Mutating a minibinder against a flavin reductase-like protein

The target is a flavin reductase-like domain-containing protein from Planctomycetota: MQFDVDQLSVQETYLRMVQVISPRPIAWVSTRSGDGVPNLAPFSFFTGIGANPPTLCFAPANNPDGSAKDTLENIRQTGQFAVNIVTESTAQAMHQSADPVAPEVNEFELVGVSQLPCVKIDVPRVEQAVATMECTLHSVVGLGTGPGGANLVIGNVVHFHIDDALVDEKVLSTIGRVGRRHYCKVDETFEL

The starting design is a helical minibinder of 64 residues: MSELDRLIEELVRLMRELGFPEASIRRVLRQREYYDEDDFEPMVRRLIRYLRRELERRRREENQ

In silico complex, binder last:
């Protein structure tokens, strides 16, 4: 079956995209507002770009009302963010951190996870996360305006955290997003 | 009055007591227009729980 995108609504297009882009890695992004308030939210349009230079990207789409996500506003103001890796033990907290709350709310407290300082940037990281990448902003590319409008954040990776017990693991058992409302666990793997 | 309407009244009361800007309160309430009640009500309950903890923490600090 075939579909021309110009015959689909934004919602229908989104549902088709997440049907075929599967599984999606999750960037559990922590930031700080210009006023110093910690923020934490998940994004599943996320990938590494390359190791030379060390770069990644994620895409915080506009809210349904057309406004930017608080994460994006914080990144624009500070040029800094951290990507915390999600595992089964933090999946519920990660899910709840997507709640559309006011910017004055500390999402770490909202979802019951602990803060640790970063080394290279002034952003909290999730203590319970098995790994964290500290990032500085490279650029933001605005691709769409209004409700659900696409934005691309490109970050420079400047520091890694990984649990000592996991540093030699080739595969971490992380949580990915599937479709609109599902998650999966990296579990069974195979070599080719 | 629905259970969700009661929860929203409590949410607004707590946000005002904690000194949230009215713009922030309106922004949270606007989310009702964009989310299913089955998704929105749990979000409101989590936020109420957070705000109650925050209010309790401030009251203890004022008594010290």
């Amino acid at each position: 079956m075939q579909f021309d995108v110009d015959q689909l609504s934004v919602q229908e297009t989104y549902l088709r995209m997440v049907q075929v882009i599967s599984p999606r890695p999750i960037a559990w992004v922590s930031t700080r507002s210009g006023d110093g308030v910690p923020n934490l939210a998940p994004f599943s349009f996320f990938t590494g770009i390359g190791a030379n230079p060390p770069t990644l990207c994620f895409a915080p789409a506009n809210n349904p009302d057309g406004s930017a996500k608080d994460t994006l506003e914080n990144i624009r103001q500070t040029g800094q963010f951290a990507v915390n890796i999600v595992t089964e033990s933090t999946a519920q907290a990660m899910h709840q951190s997507a709640d559309p709350v006011a910017p004055e709310v500390n999402e770490f407290e909202l979802v019951g996870v602990s803060q640790l300082p970063c080394v290279k940037i002034d952003v909290p990281r999730v203590e319970q996360a098995v790994a964290t990448m500290e990032c500085t902003l490279h650029s933001v590319v605005g691709l769409g305006t209004g409700p659900g409008g696409a934005n691309l954040v490109i970050g420079n990776v400047v520091h890694f955290h990984i649990d000592d017990a996991l540093v030699d693991e080739k595969v971490l058992s992380t949580i990915g997003r599937v479709g609109r409302r599902h998650y999966c666990k990296v579990d069974e793997t195979f070599e080719l | 009055m629905s259970e969700l309407d009661r929860l929203i009244e409590e949410l607004v009361r707590l946000m005002r007591e904690l000194g949230f800007p009215e713009a922030s309160i309106r922004r949270v309430l606007r989310q009702r227009e964009y989310y299913d009640e089955d998704d929105f009500e749990p979000m409101v309950r989590r936020l109420i729980r957070y705000l109650r903890r925050e209010l309790e923490r401030r009251r203890r600090e004022e008594n010290q």

The site centered on a target loop running from D99 to N106, where nonpolar P100, V101, A102, P103 and V105 lie between acidic D99 and E104. Around it were the target's helical residues D70, H95, Q96, E109 and L110, another loop carrying P64 and D65, and a basic pair, R180 and R181. The binder met this surface mainly with its second and third helices.

All structures and outcomes here come from computation, so "better" and "poorer" describe predictions and never a measured affinity. Each trial mutated the best binder so far, called the reference, and was compared with it.

The first trial, R27→D in the binder's second helix, gave a poorer predicted binder. The arginine had formed a salt bridge with target D70, while the aspartate found no steady partner. A short, negative side chain is probably a bad match for a position that has to reach an acid.

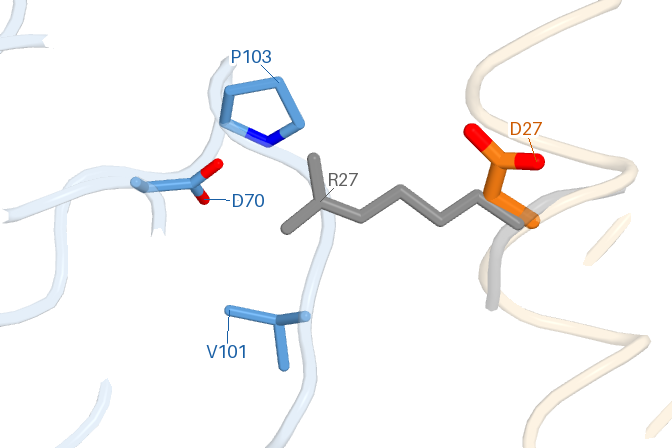
R27→D with target D70, V101 and P103; in the close-ups the old side chain is gray, the new one orange and the target's residues blue. Each close-up shows one of several predicted models, with close polar atoms joined by dashes; some don't hold up in repeat predictions, and the text doesn't count them.

Trial 2 made R46→I in the third helix, and the result was a poorer predicted binder. R46 had rested against target Q96 and paired with D99. Isoleucine kept Q96 and added L110, but could not form the salt bridge. Binder M43 also lost touch with target P100, and binder L47 with V101. The new nonpolar contact apparently did not cover those losses.

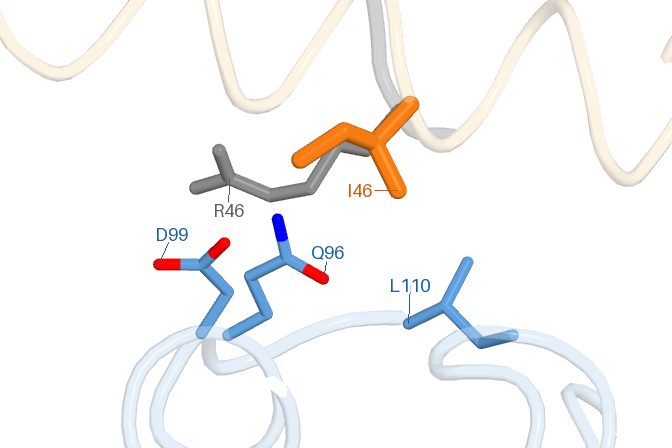
R46→I beside target Q96, D99 and L110.

In trial 3, R30→N in the second helix left predicted binding about the same. The arginine had only grazed target D65, and the asparagine made no lasting contact, so there seems to have been little to lose. The starting design remained the reference.

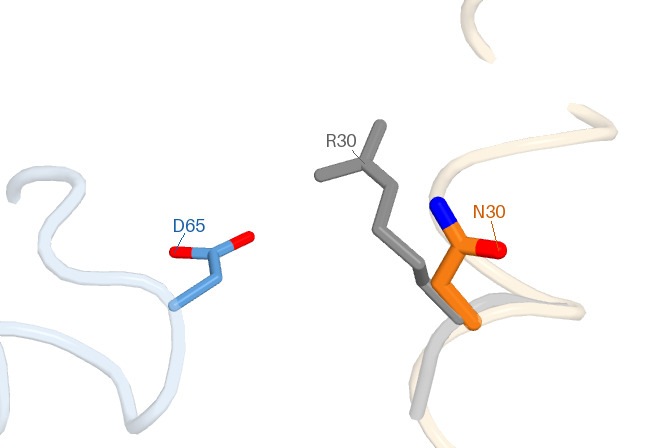
R30→N with target D65.

With R46→E, trial 4 produced a poorer predicted binder. The mutant could not be placed on the target with confidence, so its contacts are unknown. A plausible cause is that glutamate put a negative charge where arginine had paired with the target's negative D99.

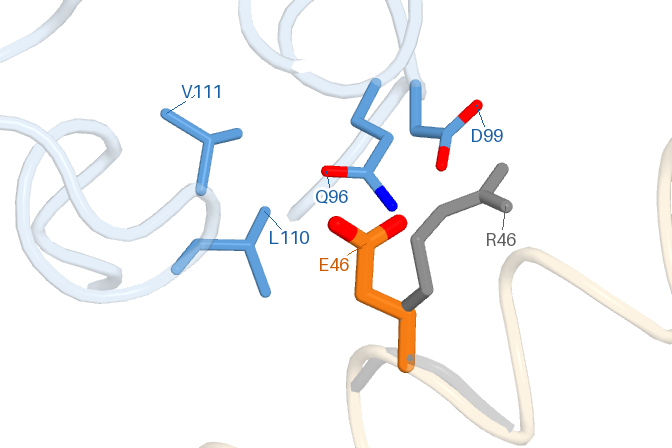
R46→E with target Q96, D99, L110 and V111.

Trial 5 tested Y34→F in the second helix, and the predicted binder was neither better nor poorer. Both rings lay against target P64 and D65. Phenylalanine is tyrosine without its hydroxyl, which suggests that the hydroxyl added little here.

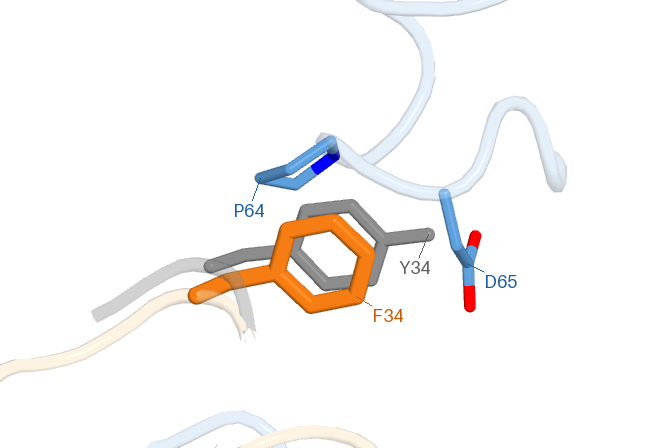
Y34→F next to target P64 and D65.

Trial 6 combined S24→H in the second helix with R46→M and R53→N in the third, yielding a poorer predicted binder. Histidine kept the serine's hydrogen bond to target E104 and added packing against P103 and E104. Methionine touched Q96 and L110 but gave up the D99 salt bridge, and asparagine dropped R53's hydrogen bond to the backbone of target E109.

Elsewhere, binder Y35 gained a hydrogen bond to D99, while binder P21, Y34 and M43 lost contact with E104, D65 and P100, respectively. The lost salt bridge fits the earlier results at position 46, though the blame cannot be divided among three simultaneous mutations.

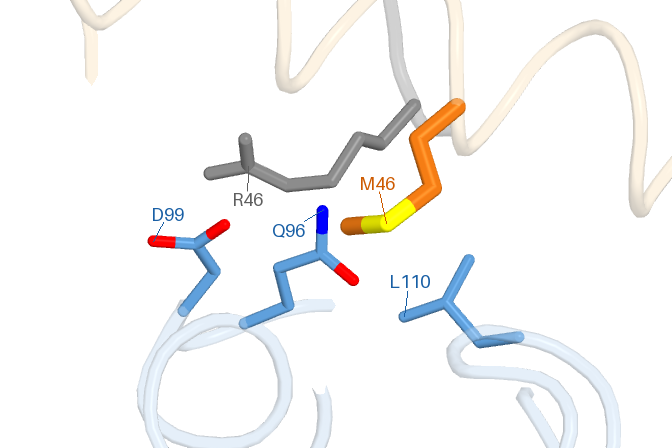
R46→M with target Q96, D99 and L110.

Trial 7 made D39→E, early in the third helix, and gave a better predicted binder. Both acids formed a salt bridge with target R181, so the kind of contact was unchanged. The visible gain was elsewhere, in a hydrogen bond from binder R27 to the backbone of target V101. The binder may have settled a little differently on the loop, but the contacts do not establish why. This design became the reference.

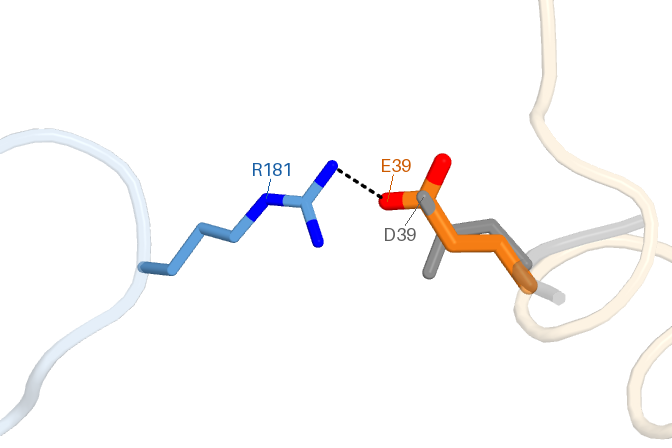
D39→E beside target R181.

E39→P, in trial 8, made a far poorer predicted binder. Proline had no steady contact with the target, so the R181 salt bridge was gone, and R27's bond to the V101 backbone went too. Proline also restricts the backbone and lacks an amide hydrogen, so the damage may have come from disturbing the third helix more than from removing a charge.

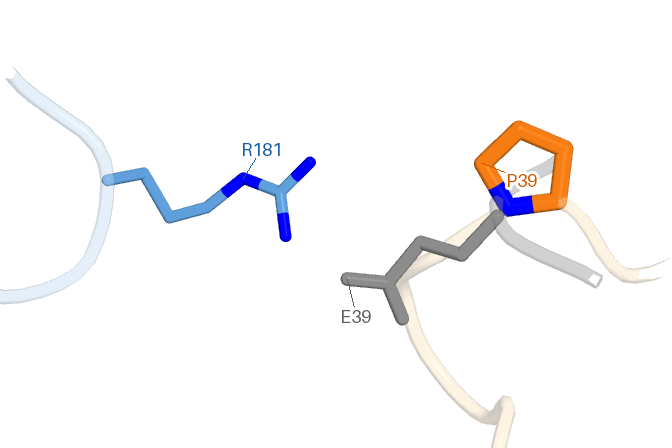
E39→P with target R181.

Trial 9 joined M15→V in the first helix to E39→P and E54→I in the third, and this was a far poorer predicted binder. In the reference, M15 had brushed target A102, E39 had paired with R181, and E54 had sat near the like-charged E109. No reliable bound arrangement emerged for the mutant. Since the proline had been so costly alone, the result says little about the other two mutations.

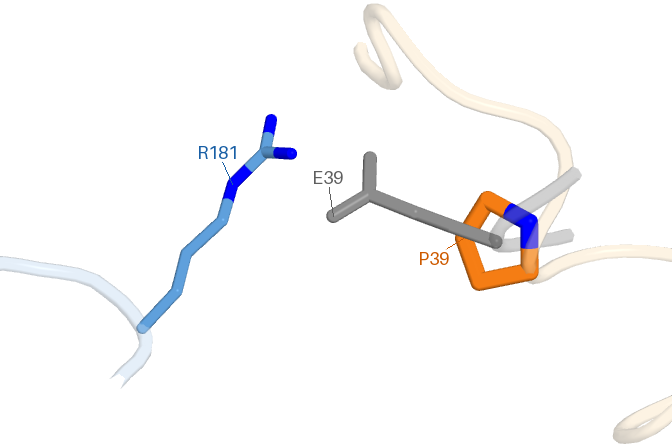
E39→P, one of the trial's three mutations, with target R181.

Trial 10 introduced Y35→E in the loop between the second and third helices. It was a poorer predicted binder. Tyrosine had packed against target P100, whereas glutamate hardly reached it, and R27 again lost its bond to the V101 backbone. Aromatic rings sit well against proline, and in this reference the thinner cover over P100 may have mattered.

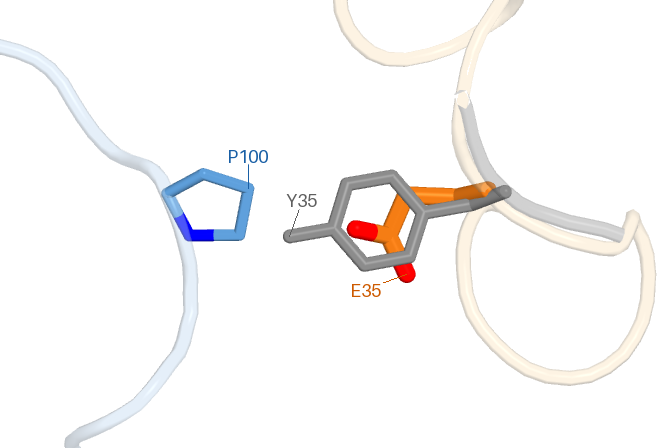
Y35→E next to target P100.

In trial 11, Q31→L in the second helix, together with E39→D and Y50→F in the third, gave a far poorer predicted binder. Leucine still touched target P100, and aspartate still paired with R181. Phenylalanine kept the tyrosine's packing on V105, E109 and L110 but, having no hydroxyl, lost the hydrogen bond to the backbone of N106.

The hold on the central loop also thinned, as binder R27 and V28 lost their contacts with target V101 and binder L47 lost V105. Returning to D39 undid an earlier gain, and the missing hydroxyl is another suspect, but neither Y50→F nor Q31→L was tested alone.

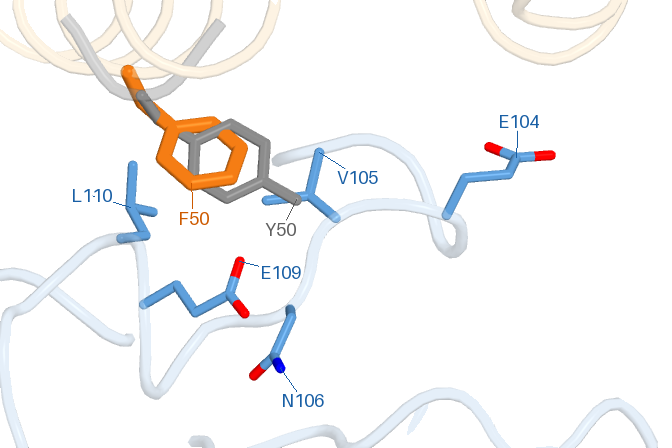
Y50→F among target E104, V105, N106, E109 and L110.

Trial 12 brought together V28→I in the second helix, D36→N in the following loop and M43→F in the third helix. The outcome was a far poorer predicted binder. Isoleucine kept target A102 but lost V101, asparagine skimmed R181 where the aspartate had had no steady partner, and phenylalanine kept D99 while trading P100 for V101.

Binder Y35 gained a hydrogen bond to D99 and Y50 gained packing on N106, but binder P21 lost E104 and L47 lost V101. Two larger side chains may have crowded the target's central loop, although no single mutation can be held responsible.

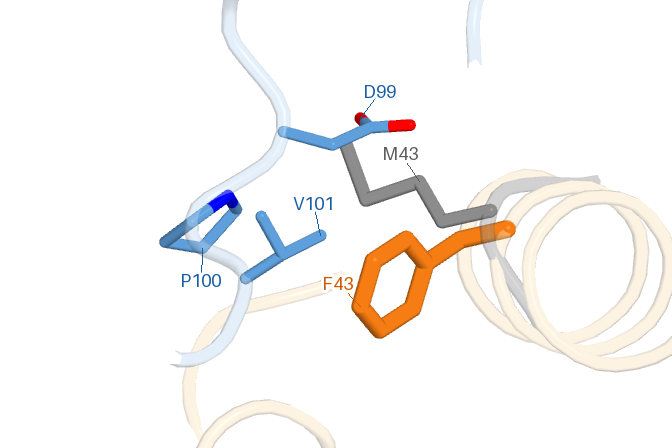
M43→F with target D99, P100 and V101.

The mutation in trial 13 was R32→Y, in the second helix, and it made a better predicted binder. The arginine had made no steady contact, while the tyrosine packed against target P100. Binder R27 also picked up packing on P103. A flat aromatic face suits the nonpolar ring of proline, which probably explains the gain. The new reference carried both Y32 and E39.

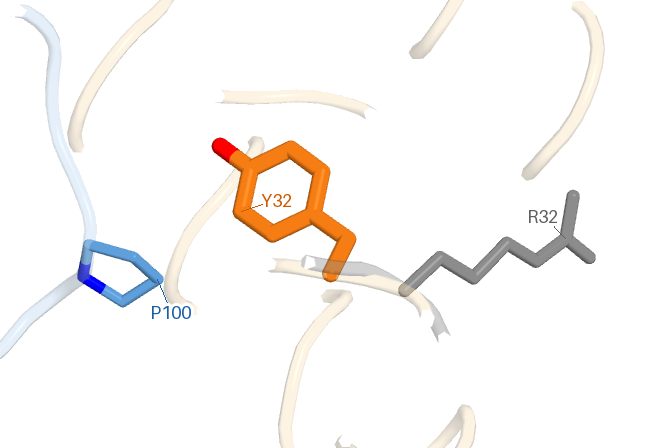
R32→Y beside target P100.

Trial 14, M43→Q in the third helix, gave a far poorer predicted binder. Glutamine touched target D99 and P100 just as methionine had, though it is more polar. The only contact lost was a salt bridge that binder R30 made with target D65 in this reference. The contacts do not readily explain so large a drop.

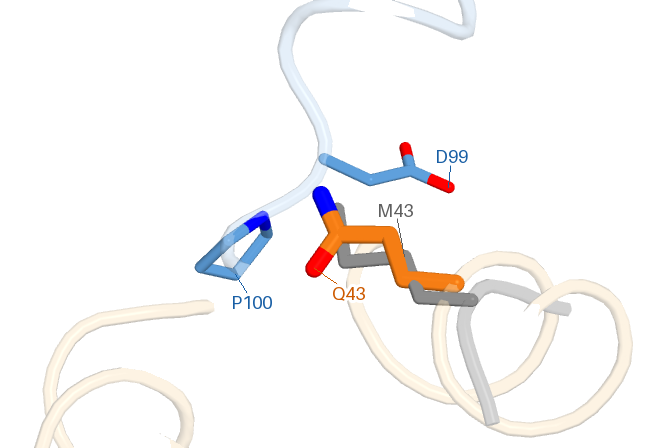
M43→Q with target D99 and P100.

After E39→V in trial 15, predicted binding was essentially unchanged. Valine only grazed target R181, where glutamate had formed a salt bridge. That bridge therefore looks dispensable in this reference, which supports the idea that proline's problem was its backbone. The reference kept E39.

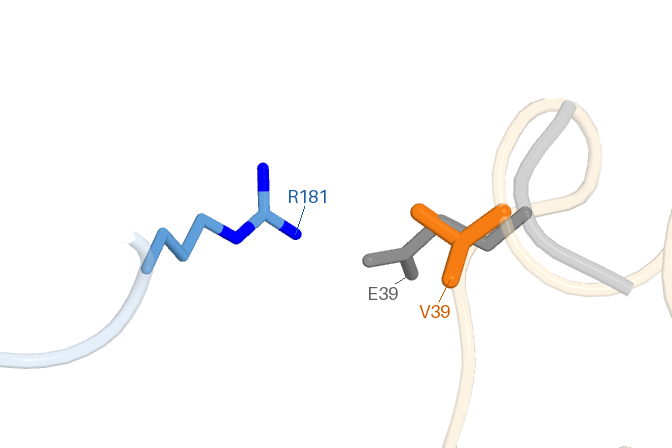
E39→V next to target R181.

Trial 16 made S24→N in the second helix and gave a comparable predicted binder. Asparagine preserved the hydrogen bond to target E104 and added packing on P103. Meanwhile binder P21, R27 and Y34 lost their packing on E104, P103 and D65, respectively. The gain and losses may have roughly cancelled, and S24 stayed.

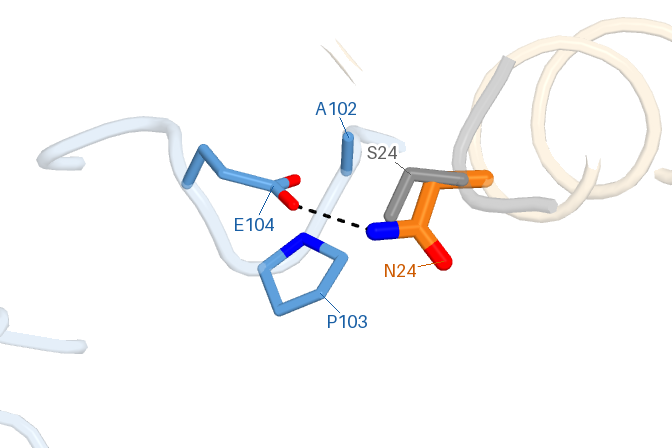
S24→N with target A102, P103 and E104.

Trial 17 combined Y35→E in the loop with M43→Q and E54→K in the third helix, and produced a better predicted binder. E35 packed on target P100 as the tyrosine had, and Q43 kept methionine's contacts with D99 and P100. K54 had no steady partner, but it removed a negative charge from beside target E109. Binder D36 now formed salt bridges with both R180 and R181 and packed against R181, while binder Y34 lost D65.

Y35→E and M43→Q had each been harmful alone, the former before Y32 was there to share P100. Relief of the repulsion near E109 and the new pairing at D36 are both plausible contributors, but the credit belongs to the combination. All three mutations entered the reference.

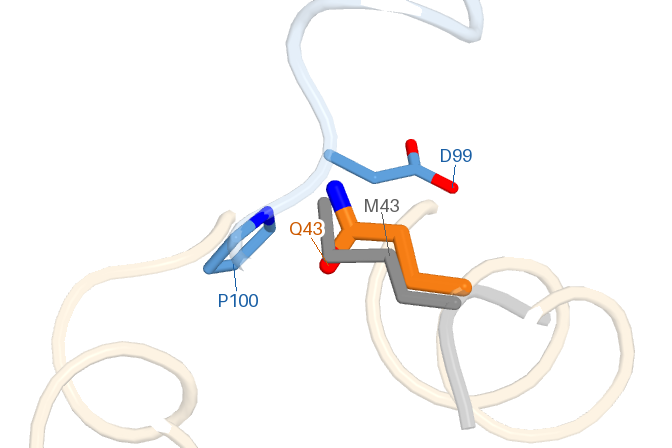
M43→Q, one of the trial's three mutations, with target D99 and P100.

In trial 18, R46→M in the third helix yielded a far poorer predicted binder. The arginine had packed on target Q96 and paired with D99, and with methionine there was no dependable model of the complex. Like isoleucine and glutamate, methionine has no positive charge to offer D99, which is the likeliest common cause.

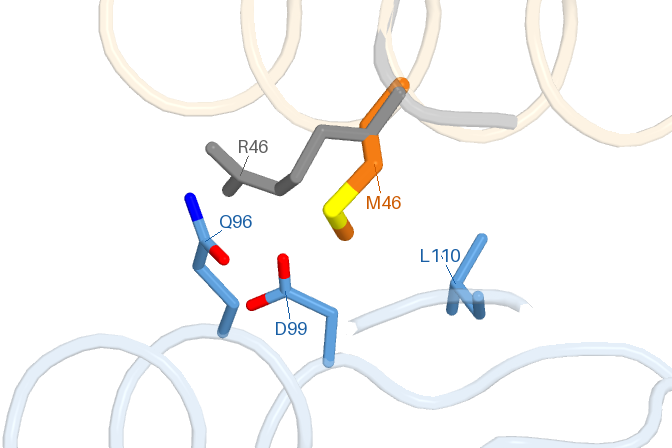
R46→M beside target Q96, D99 and L110.

The best design overall came from trial 17. It carried R32→Y, Y35→E, D39→E, M43→Q and E54→K, and was a far better predicted binder than the start, with a confidently modelled interface.

Its sequence is: MSELDRLIEELVRLMRELGFPEASIRRVLRQYEYEDEDEFEPQVRRLIRYLRRKLERRRREENQ

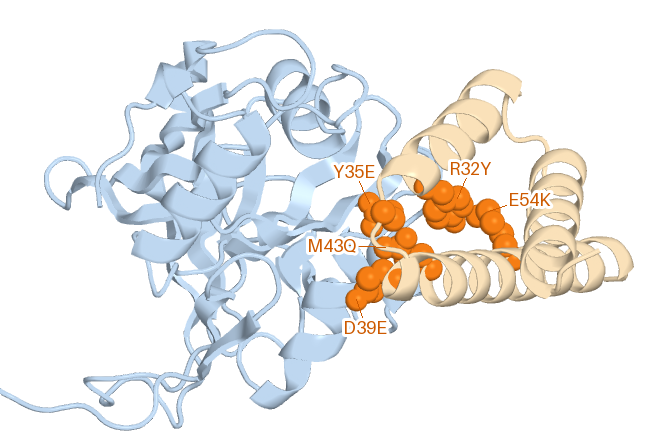
The whole final complex, with the target pale blue, the binder pale orange and the side chains that differ from the start as orange spheres.

The predictions favor a binder that covers the target's central loop and meets the surrounding acids with positive charge. The clearest requirements were arginine at binder position 46, facing D99, and at 27, facing D70 and the V101 backbone. An aromatic ring at 32 helped cover P100, alongside Q31, E35 and Q43. Binder F20, V28 and L47 supplied nonpolar packing along V101, A102 and V105, while Y50 lay against V105, E109 and L110 and bonded to the N106 backbone. These last four were never changed alone, so their individual value is less certain.

At the edges, the best model matched charges. Binder D36, D38 and E39 faced target R181, with D36 also reaching R180 and E39 bonding to H95. Binder R53 and R57 engaged target E109, and R30 paired with D65. There was some freedom here, since position 24 accepted another small hydrogen-bonding residue, 34 accepted phenylalanine, 39 accepted valine, and 30 accepted asparagine in the starting design.

The predictions argue against an acid at 27, the loss of positive charge at 46, and proline at 39. They also suggest caution with extra bulk at 28 and 43, or removing the hydroxyl at 50. Glutamate at 35 and glutamine at 43 were favored only together with lysine at 54, so those three are best carried as a set.